Designing a nanobody against a ribonuclease P protein

The starting design is a 118-residue nanobody (VHH) that sits against its target, the protein component of ribonuclease P from Alphaproteobacteria, using all three CDR loops. Everything said here about structures and binding comes from computational prediction rather than measurement.

Target sequence: MFSKPVKIKKRPDFLRIAKNGVKEVRSGLVLQALRRETPTESNPEPAIRIGYTASKKIGKAVVRNRAKRRLRALCAELLPVEGIHGFDYVVIARFKTAGAPYQKLFNELQDALRCIKNVAD

Starting nanobody: QVQLVQSGGGLVQAGGSLRLSCAASVRDFNSYAIGWYRQAPGKQRELVADIFGNRWPRYADSGKGRFTISRDNAKNTVYLQMNRLKPEDTAVYYCHALRRTGSGESAWGQGTQVTVSS

Modelled complex:
């Protein structure tokens, strides 16, 4: 692997991805994805950027933090093999994220990432 | 191993059009961003356009609004339609493929001359 995913921290980036990206909805998570318009860096392995959100609607802080921790673990496992270089991703926790079986969330995220490639066409 | 075979190009008068083609010999065509870079004499090679999958095209400002990139998955081929050509579009155009998942395997096509006369 050439570069690690870079964490998205700034609100304007989350808003831009939400406004302009595509969205893949699953029972345990939502994936937003957007190909960056900026030119490829001189580094031949452009970064993947990844953000995580959990609204207050899904539960108290303990629930939201647990959901985000599970999403971070899923992305650490899946982005190196399924992530598309030059993309911004946001993974959004849903009501079931904190409690769903890990393998179910894994399968959902993997499927969502593959749909971004548009491979099934 | 990715091999790219380019076709198209040639001489055209300003205001005219050309269509470039790039056929890729790959098993996982949809994992690649495929498109064109160009290099004019005395200049560095620059991105013109590329496309990832069926829905993620990207265009450099120099050709935006005049150039359209598309792909035909059945033929493993990417096309660049260049309209309203200008003398400053004169360059060698190189097809480029970059695997966007995993290891980042890449390849360049042989290049094709596009010459736009005034």
């Amino acid at each position: 692997m050439f570069s690690k995913p870079v964490k998205i921290k700034k609100r304007p980036d989350f808003l831009r991805i939400a406004k302009n990206g595509v969205k893949e909805v699953r029972s345990g998570l939502v994936l937003q994805a957007l190909r960056r318009e900026t030119p490829t860096e001189s580094n031949p392995e452009p970064a993947i950027r990844i953000g995580y959100t959990a609204s207050k609607k899904i539960g108290k802080a303990v629930v939201r933090n647990r959901a985000k921790r599970r999403l971070r673990a899923l992305c650490a496992e899946l982005l190196p093999v399924e992530g598309i270089h030059g993309f911004d991703y946001v993974v959004i926790a849903r009501f079931k994220t904190a409690g769903a079986p890990y393998q179910k969330l894994f399968n959902e995220l993997q499927d969502a990432l593959r749909c971004i490639k548009n491979v099934a066409d | 191993q990715v091999q790219l075979v380019q076709s198209g190009g040639g001489l055209v008068q300003a205001g005219g059009s050309l269509r470039l083609s790039c056929a890729a010999s790959v098993r996982d065509f949809n994992s690649y961003a495929i498109g064109w870079y160009r290099q004019a004499p005395g200049k560095q090679r620059e991105l013109v356009a590329d496309i990832f999958g069926n829905r993620w095209p990207r265009y450099a400002d120099s050709g935006k609004g005049r150039f359209t990139i598309s792909r035909d998955n059945a033929k493993n081929t990417v096309y660049l339609q260049m309209n309203r050509l200008k003398p400053e579009d004169t360059a060698v155009y190189y097809c480029h493929a970059l695997r966007r998942t995993g290891s980042g395997e890449s390849a360049w096509g042989q290049g094709t001359q596009v010459t736009v006369s005034s």

Residues are numbered sequentially along each chain, not by an antibody scheme. In CDR1, Asp28 and Ser31 meet the target's Lys117. In CDR2, Phe52 and Trp56 lie on a largely hydrophobic patch around target Phe87, while Asp50 and Arg58 meet target Arg35. In CDR3, Arg100 and Thr101 rest on target Ile84. Each design below is made from, and compared with, the current lead, meaning the best design so far.

1. F52S changes the CDR2 phenylalanine that packs against target Ile84, Phe87 and Lys117. The design ranks far worse, with no reliable binding pose. A small, polar serine probably cannot replace the ring's cover over this greasy surface.

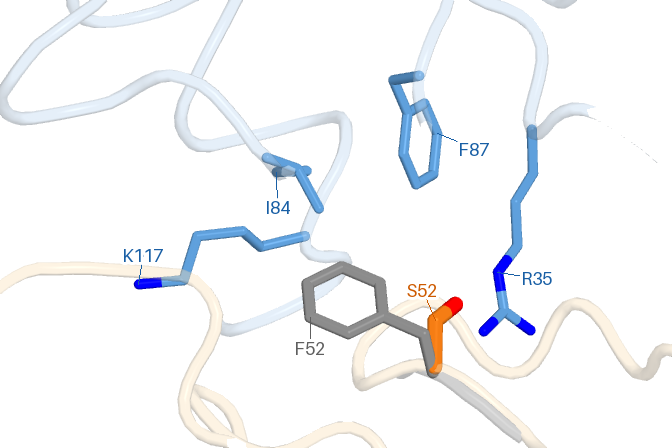
F52S near target Arg35, Ile84, Phe87 and Lys117, laid onto the lead's pose, with the old side chain gray, the new one orange and target residues blue. Here and below, any dashes link polar atoms that lie close in one sampled model; some don't hold up in repeat predictions, and the text doesn't count them.

2. A33G + S103P alters a CDR1 alanine that grazes target Arg35 and a CDR3 serine that grazes target Phe2. Predicted affinity falls sharply, and the nanobody's placement becomes uncertain. Such light contacts do not explain the drop. Glycine loosens a backbone and proline restricts it, so either might disturb loop shape.

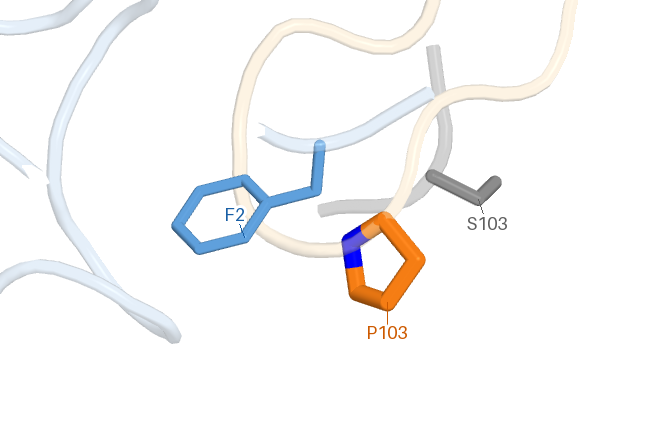
S103P beside target Phe2.

3. W56T + R100F replaces two well-connected residues. Trp56 touches target Val22, Leu34, Arg35, Phe87 and Ile116, while Arg100 packs on target Ile84 and shares a backbone hydrogen bond with target His85. Computed binding goes down steeply, and no convincing complex emerges. Losing the broad tryptophan ring is a plausible cause, though the two substitutions cannot be separated.

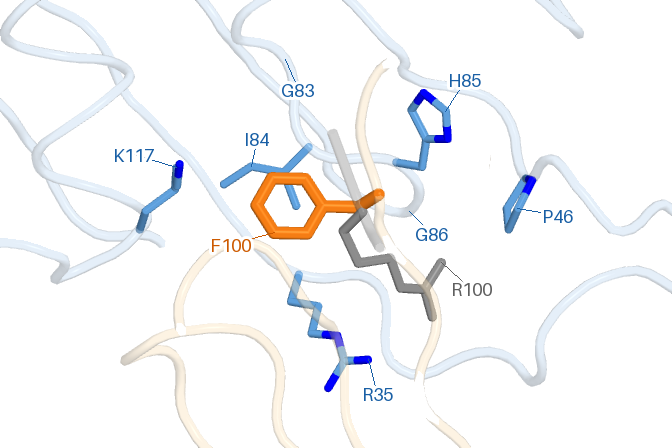
R100F laid onto the lead's pose, near target Arg35, Ile84 and His85.

4. N30D + G104R changes a CDR1 asparagine that brushes target Lys117 and Asn118, and a CDR3 glycine with no steady contact. The design ranks better and becomes the lead. Asp30 hydrogen-bonds to target Asn118, which the nanobody's Arg55 now also packs against, while Arg104 only skims target Met1. An acid should suit the area beside a lysine, but either substitution may contribute.

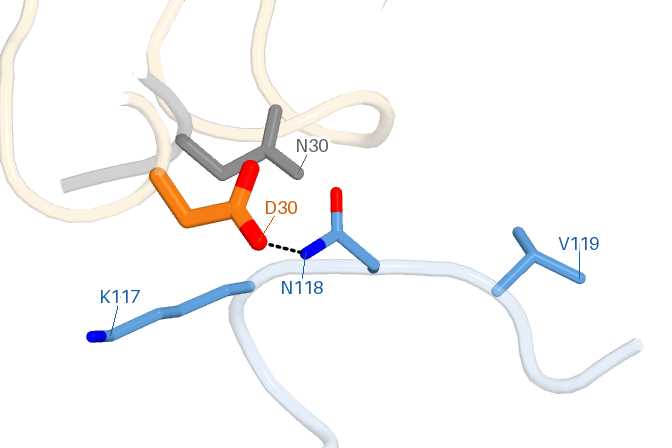
N30D with target Lys117, Asn118 and Val119.

5. S31D + G102Y replaces the serine that hydrogen-bonds to target Lys117 and a CDR3 glycine lightly touching target Pro80, Val81 and Gly83. Predicted affinity rises, and both are carried forward. Asp31 forms a salt bridge with the lysine, and Tyr102 packs on target Val81 and hydrogen-bonds to target Glu82. The charge pairing and the added surface could each help, apparently outweighing Trp56's lost packing on target Ile116.

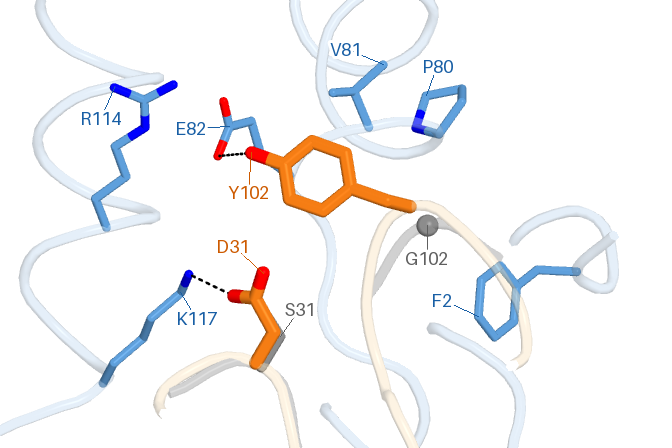
S31D and G102Y with target Val81, Glu82 and Lys117.

6. R55Y + R58K changes two CDR2 arginines. Arg55 lies against target Val22 and Lys117 through Val119, and hydrogen-bonds to the backbone of target Ile116. Arg58 packs on target Arg35, Glu37 and Pro39. This design ranks far lower and has no dependable pose. Neither replacement reproduces arginine's reach and spread of hydrogen-bond donors, so either could be responsible.

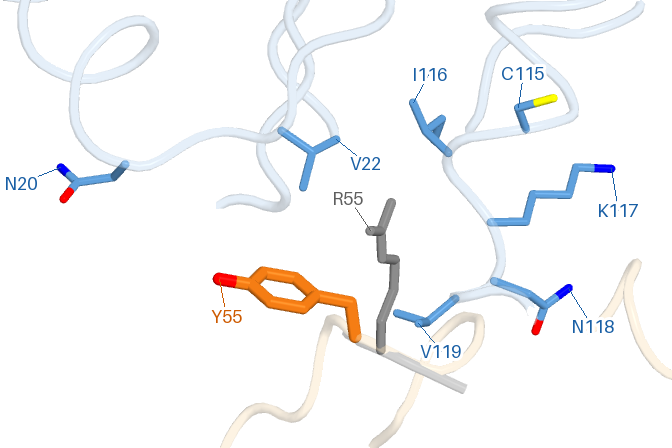
R55Y laid onto the lead's pose, near target Val22 and Ile116 through Val119.

7. F52Q + T101Y swaps the ring that covers target Ile84, Phe87 and Lys117, along with the threonine resting on that same isoleucine. The pair is expected to reduce affinity greatly, and the binding mode is left unresolved. As with serine, a polar residue at 52 probably suits the patch poorly. The tyrosine's own effect is unknown.

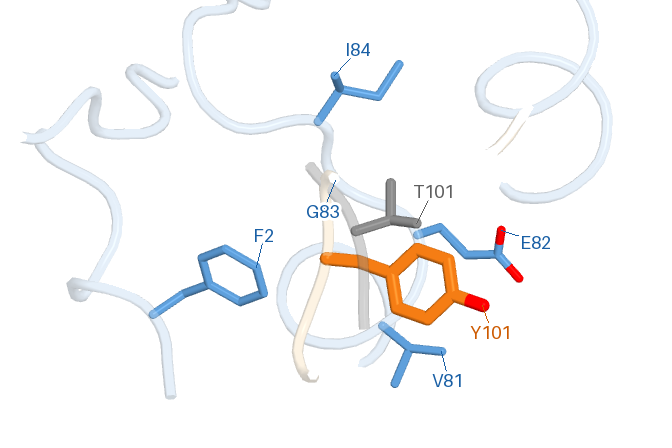
T101Y laid onto the lead's pose, near target Val81 through Ile84.

8. G53Y + R100H alters a CDR2 glycine that just reaches target Lys117 and Asn118, and the arginine lying on target Ile84 and His85. The result ranks much worse. Tyr53 packs on target Lys117 and Asn118, and His100 hydrogen-bonds to the backbone of target His85, but the pose shifts. Asp30 loses its hydrogen bond, Asp31 its salt bridge and Phe52 its contact with the lysine. A bulky ring in glycine's place may push these partners apart, though the histidine could share the blame.

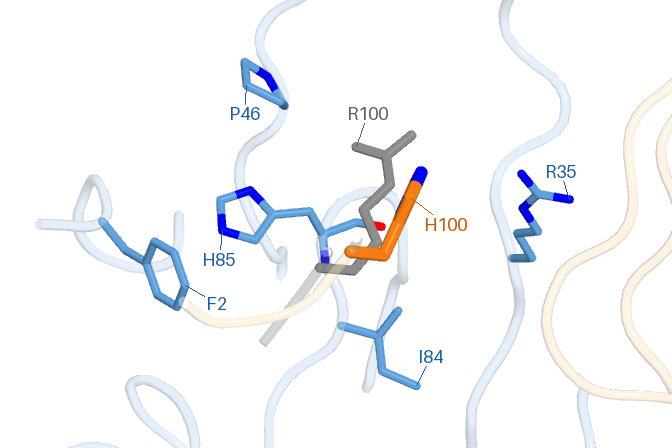
R100H with target Arg35, Ile84 and His85.

9. R100L changes only the arginine that packs on target Ile84 and His85, with its positive charge close to target Arg35. Computed binding goes up, making this the current lead. Leu100 keeps the Ile84 packing and the backbone hydrogen bond with His85. Trp56 regains target Ile116, although Arg55 loses some packing. Leucine probably helps by removing charge repulsion while still fitting a hydrophobic neighbour.

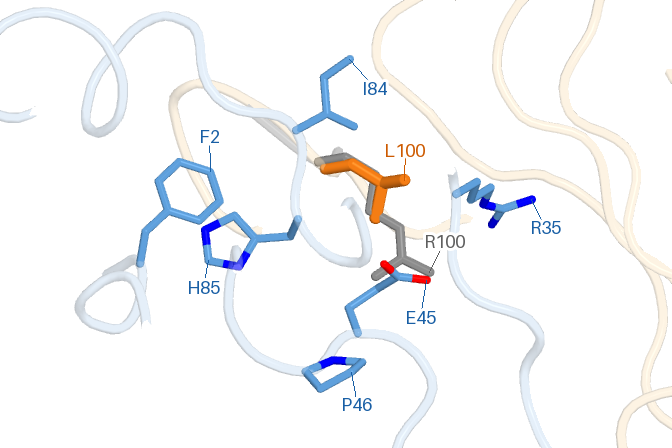
R100L with target Arg35, Ile84 and His85.

10. A33P + L100G replaces the alanine at the edge of target Arg35 and the leucine that engages target Ile84 and His85. Predicted affinity falls a long way. Pro33 makes only glancing contacts, and Gly100 loses both the packing and the backbone hydrogen bond. Removing the side chain likely uncovers the isoleucine and loosens CDR3, while proline may also strain CDR1.

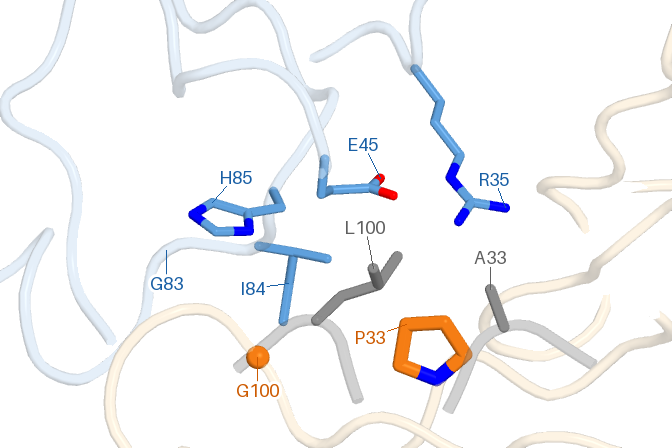
A33P and L100G with target Arg35, Ile84 and His85.

11. R58K changes the arginine that packs on target Arg35 and Thr38, with a like charge close to the former. The design ranks lower. Lys58 still packs on target Arg35 and hydrogen-bonds to the backbone there and at Arg36, and contacts appear elsewhere with target Thr38 and Pro39. These gains do not explain the loss. Perhaps arginine's flat guanidinium group lies better against the target's arginine.

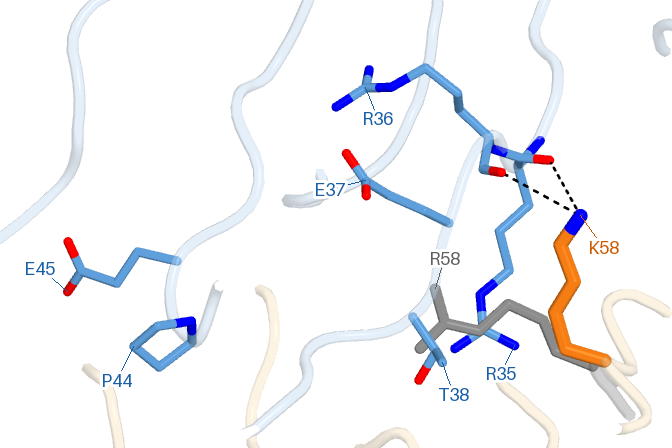
R58K with target Arg35 through Thr38.

12. W56F + T101G shrinks the tryptophan on the patch around target Phe87 and the threonine on target Ile84. Computed binding goes down. Phe56 keeps broad packing but cannot donate tryptophan's hydrogen bond to the backbone of target Ile116, and Gly101 scarcely reaches Ile84. Either loss could matter, and a new salt bridge from Arg55 to target Glu24 does not make up for them.

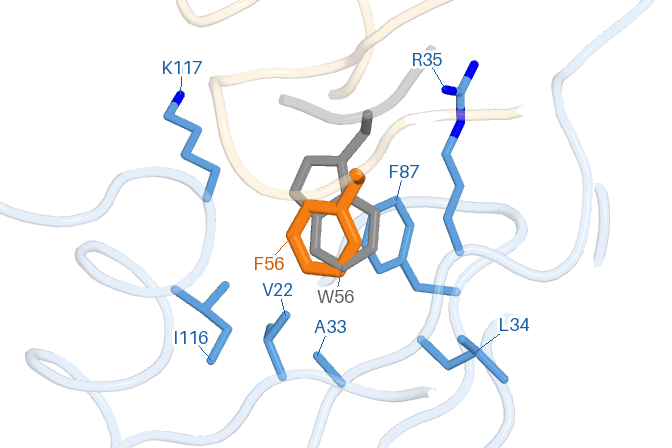
W56F with target Val22, Leu34, Arg35, Phe87 and Ile116.

13. Y102W enlarges the CDR3 ring that rests on target Val81. It ranks about the same, so the lead keeps tyrosine. Trp102 packs on the same valine, suggesting that either ring covers what is available. Arg55 gains polar contacts with target Glu24 and Cys115, to no net effect.

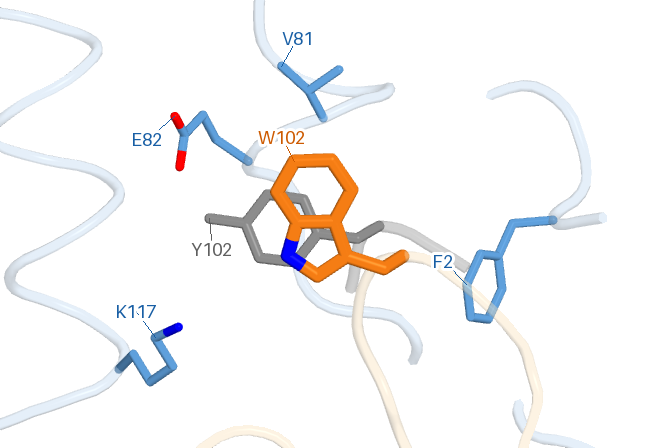
Y102W with target Val81 and Glu82.

14. W56F + L100A trims the tryptophan that hydrogen-bonds to target Ile116 and the leucine that packs on target Ile84. The combination is expected to reduce affinity substantially. Phe56 again lacks that hydrogen bond, while Ala100 keeps its backbone link to target His85 but loses the packing. The drop is larger than in design 12, hinting that side-chain bulk at 100 matters, although neither pair isolates it.

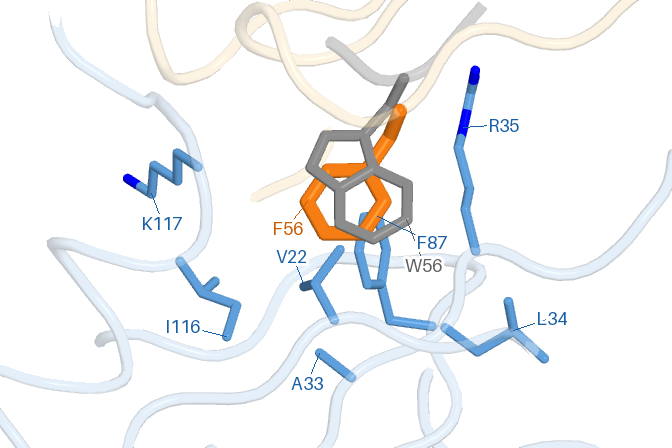
W56F with target Val22, Arg35, Phe87 and Ile116.

15. T101I + S103G changes the threonine on target Ile84 and the serine that brushes target Phe2. This design ranks higher and takes the lead. Ile101 packs along target Glu82, Gly83 and Ile84, Gly103 makes no steady contact, and Arg55 adds contacts with target Cys115, Lys117 and Asn118. Isoleucine keeps threonine's branching with more nonpolar surface, which likely suits this spot, though glycine may also help the loop settle.

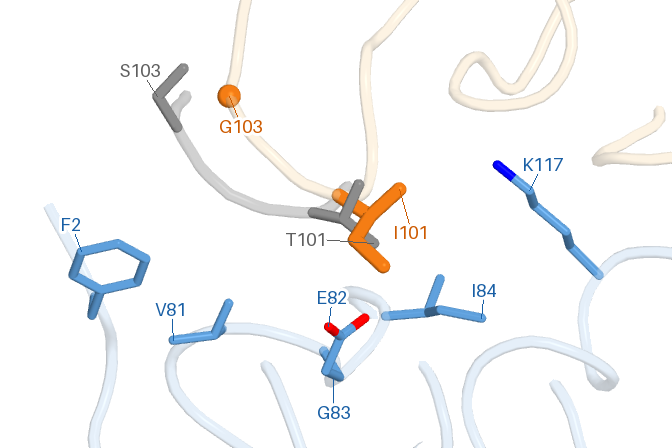
T101I and S103G with target Phe2, Glu82, Gly83 and Ile84.

16. D50E + R58K alters the aspartate salt-bridged to target Arg35 and the arginine that packs on that residue and hydrogen-bonds to the backbone of target Arg36. Predicted affinity falls markedly. Glu50 keeps the salt bridge, but Lys58 trades arginine's contacts for packing on target Thr38, and Leu47, Arg55 and Leu100 each lose an interaction. Lysine alone was unfavourable in an earlier lead, and the longer acid may further upset the fit.

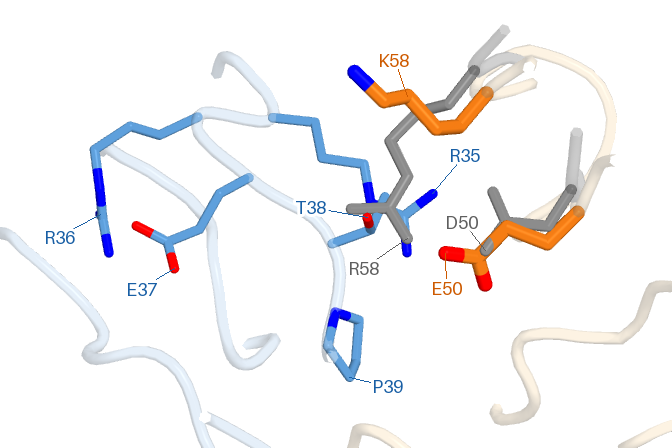
D50E and R58K with target Arg35, Arg36 and Thr38.

The best overall is design 15, which carries N30D + S31D + R100L + T101I + G102Y + S103G + G104R. It ranks far better than the start, and its interface is predicted with confidence.

Final nanobody: QVQLVQSGGGLVQAGGSLRLSCAASVRDFDDYAIGWYRQAPGKQRELVADIFGNRWPRYADSGKGRFTISRDNAKNTVYLQMNRLKPEDTAVYYCHALRLIYGRESAWGQGTQVTVSS

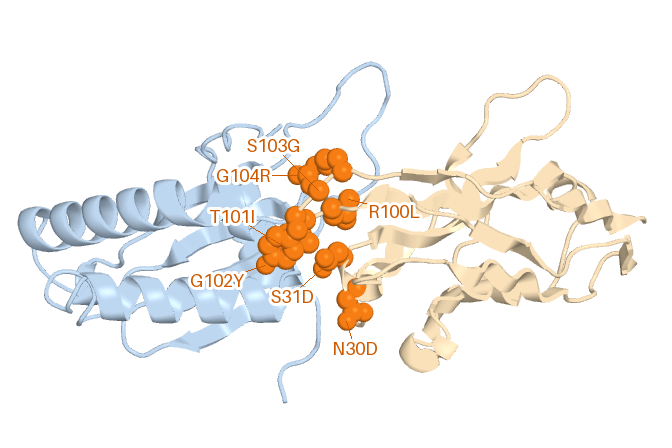
The final complex, with the target pale blue, the nanobody pale orange and side chains that differ from the start as orange spheres.

What does this target want from a binder? The predictions favor an aromatic core in CDR2, with Phe52 over target Ile84 and Phe87, and Trp56 spanning the neighbouring patch while hydrogen-bonding to the target's backbone. Around that core they favor keeping Asp50 and Arg58 at target Arg35, and Arg55 against the target's C-terminal stretch. In CDR1, they favor aspartates at 30 and 31, facing target Asn118 and Lys117. In CDR3, they favor leucine at 100 and isoleucine at 101 around target Ile84, and an aromatic ring at 102 on target Val81.

The clearest things to avoid, each tested alone, are serine at 52, lysine at 58 and arginine rather than leucine at 100. Paired substitutions also argue, less firmly, against shrinking 56, 100 or 101, adding bulk at 53, replacing Ala33 or Arg55, lengthening Asp50 or putting proline at 103.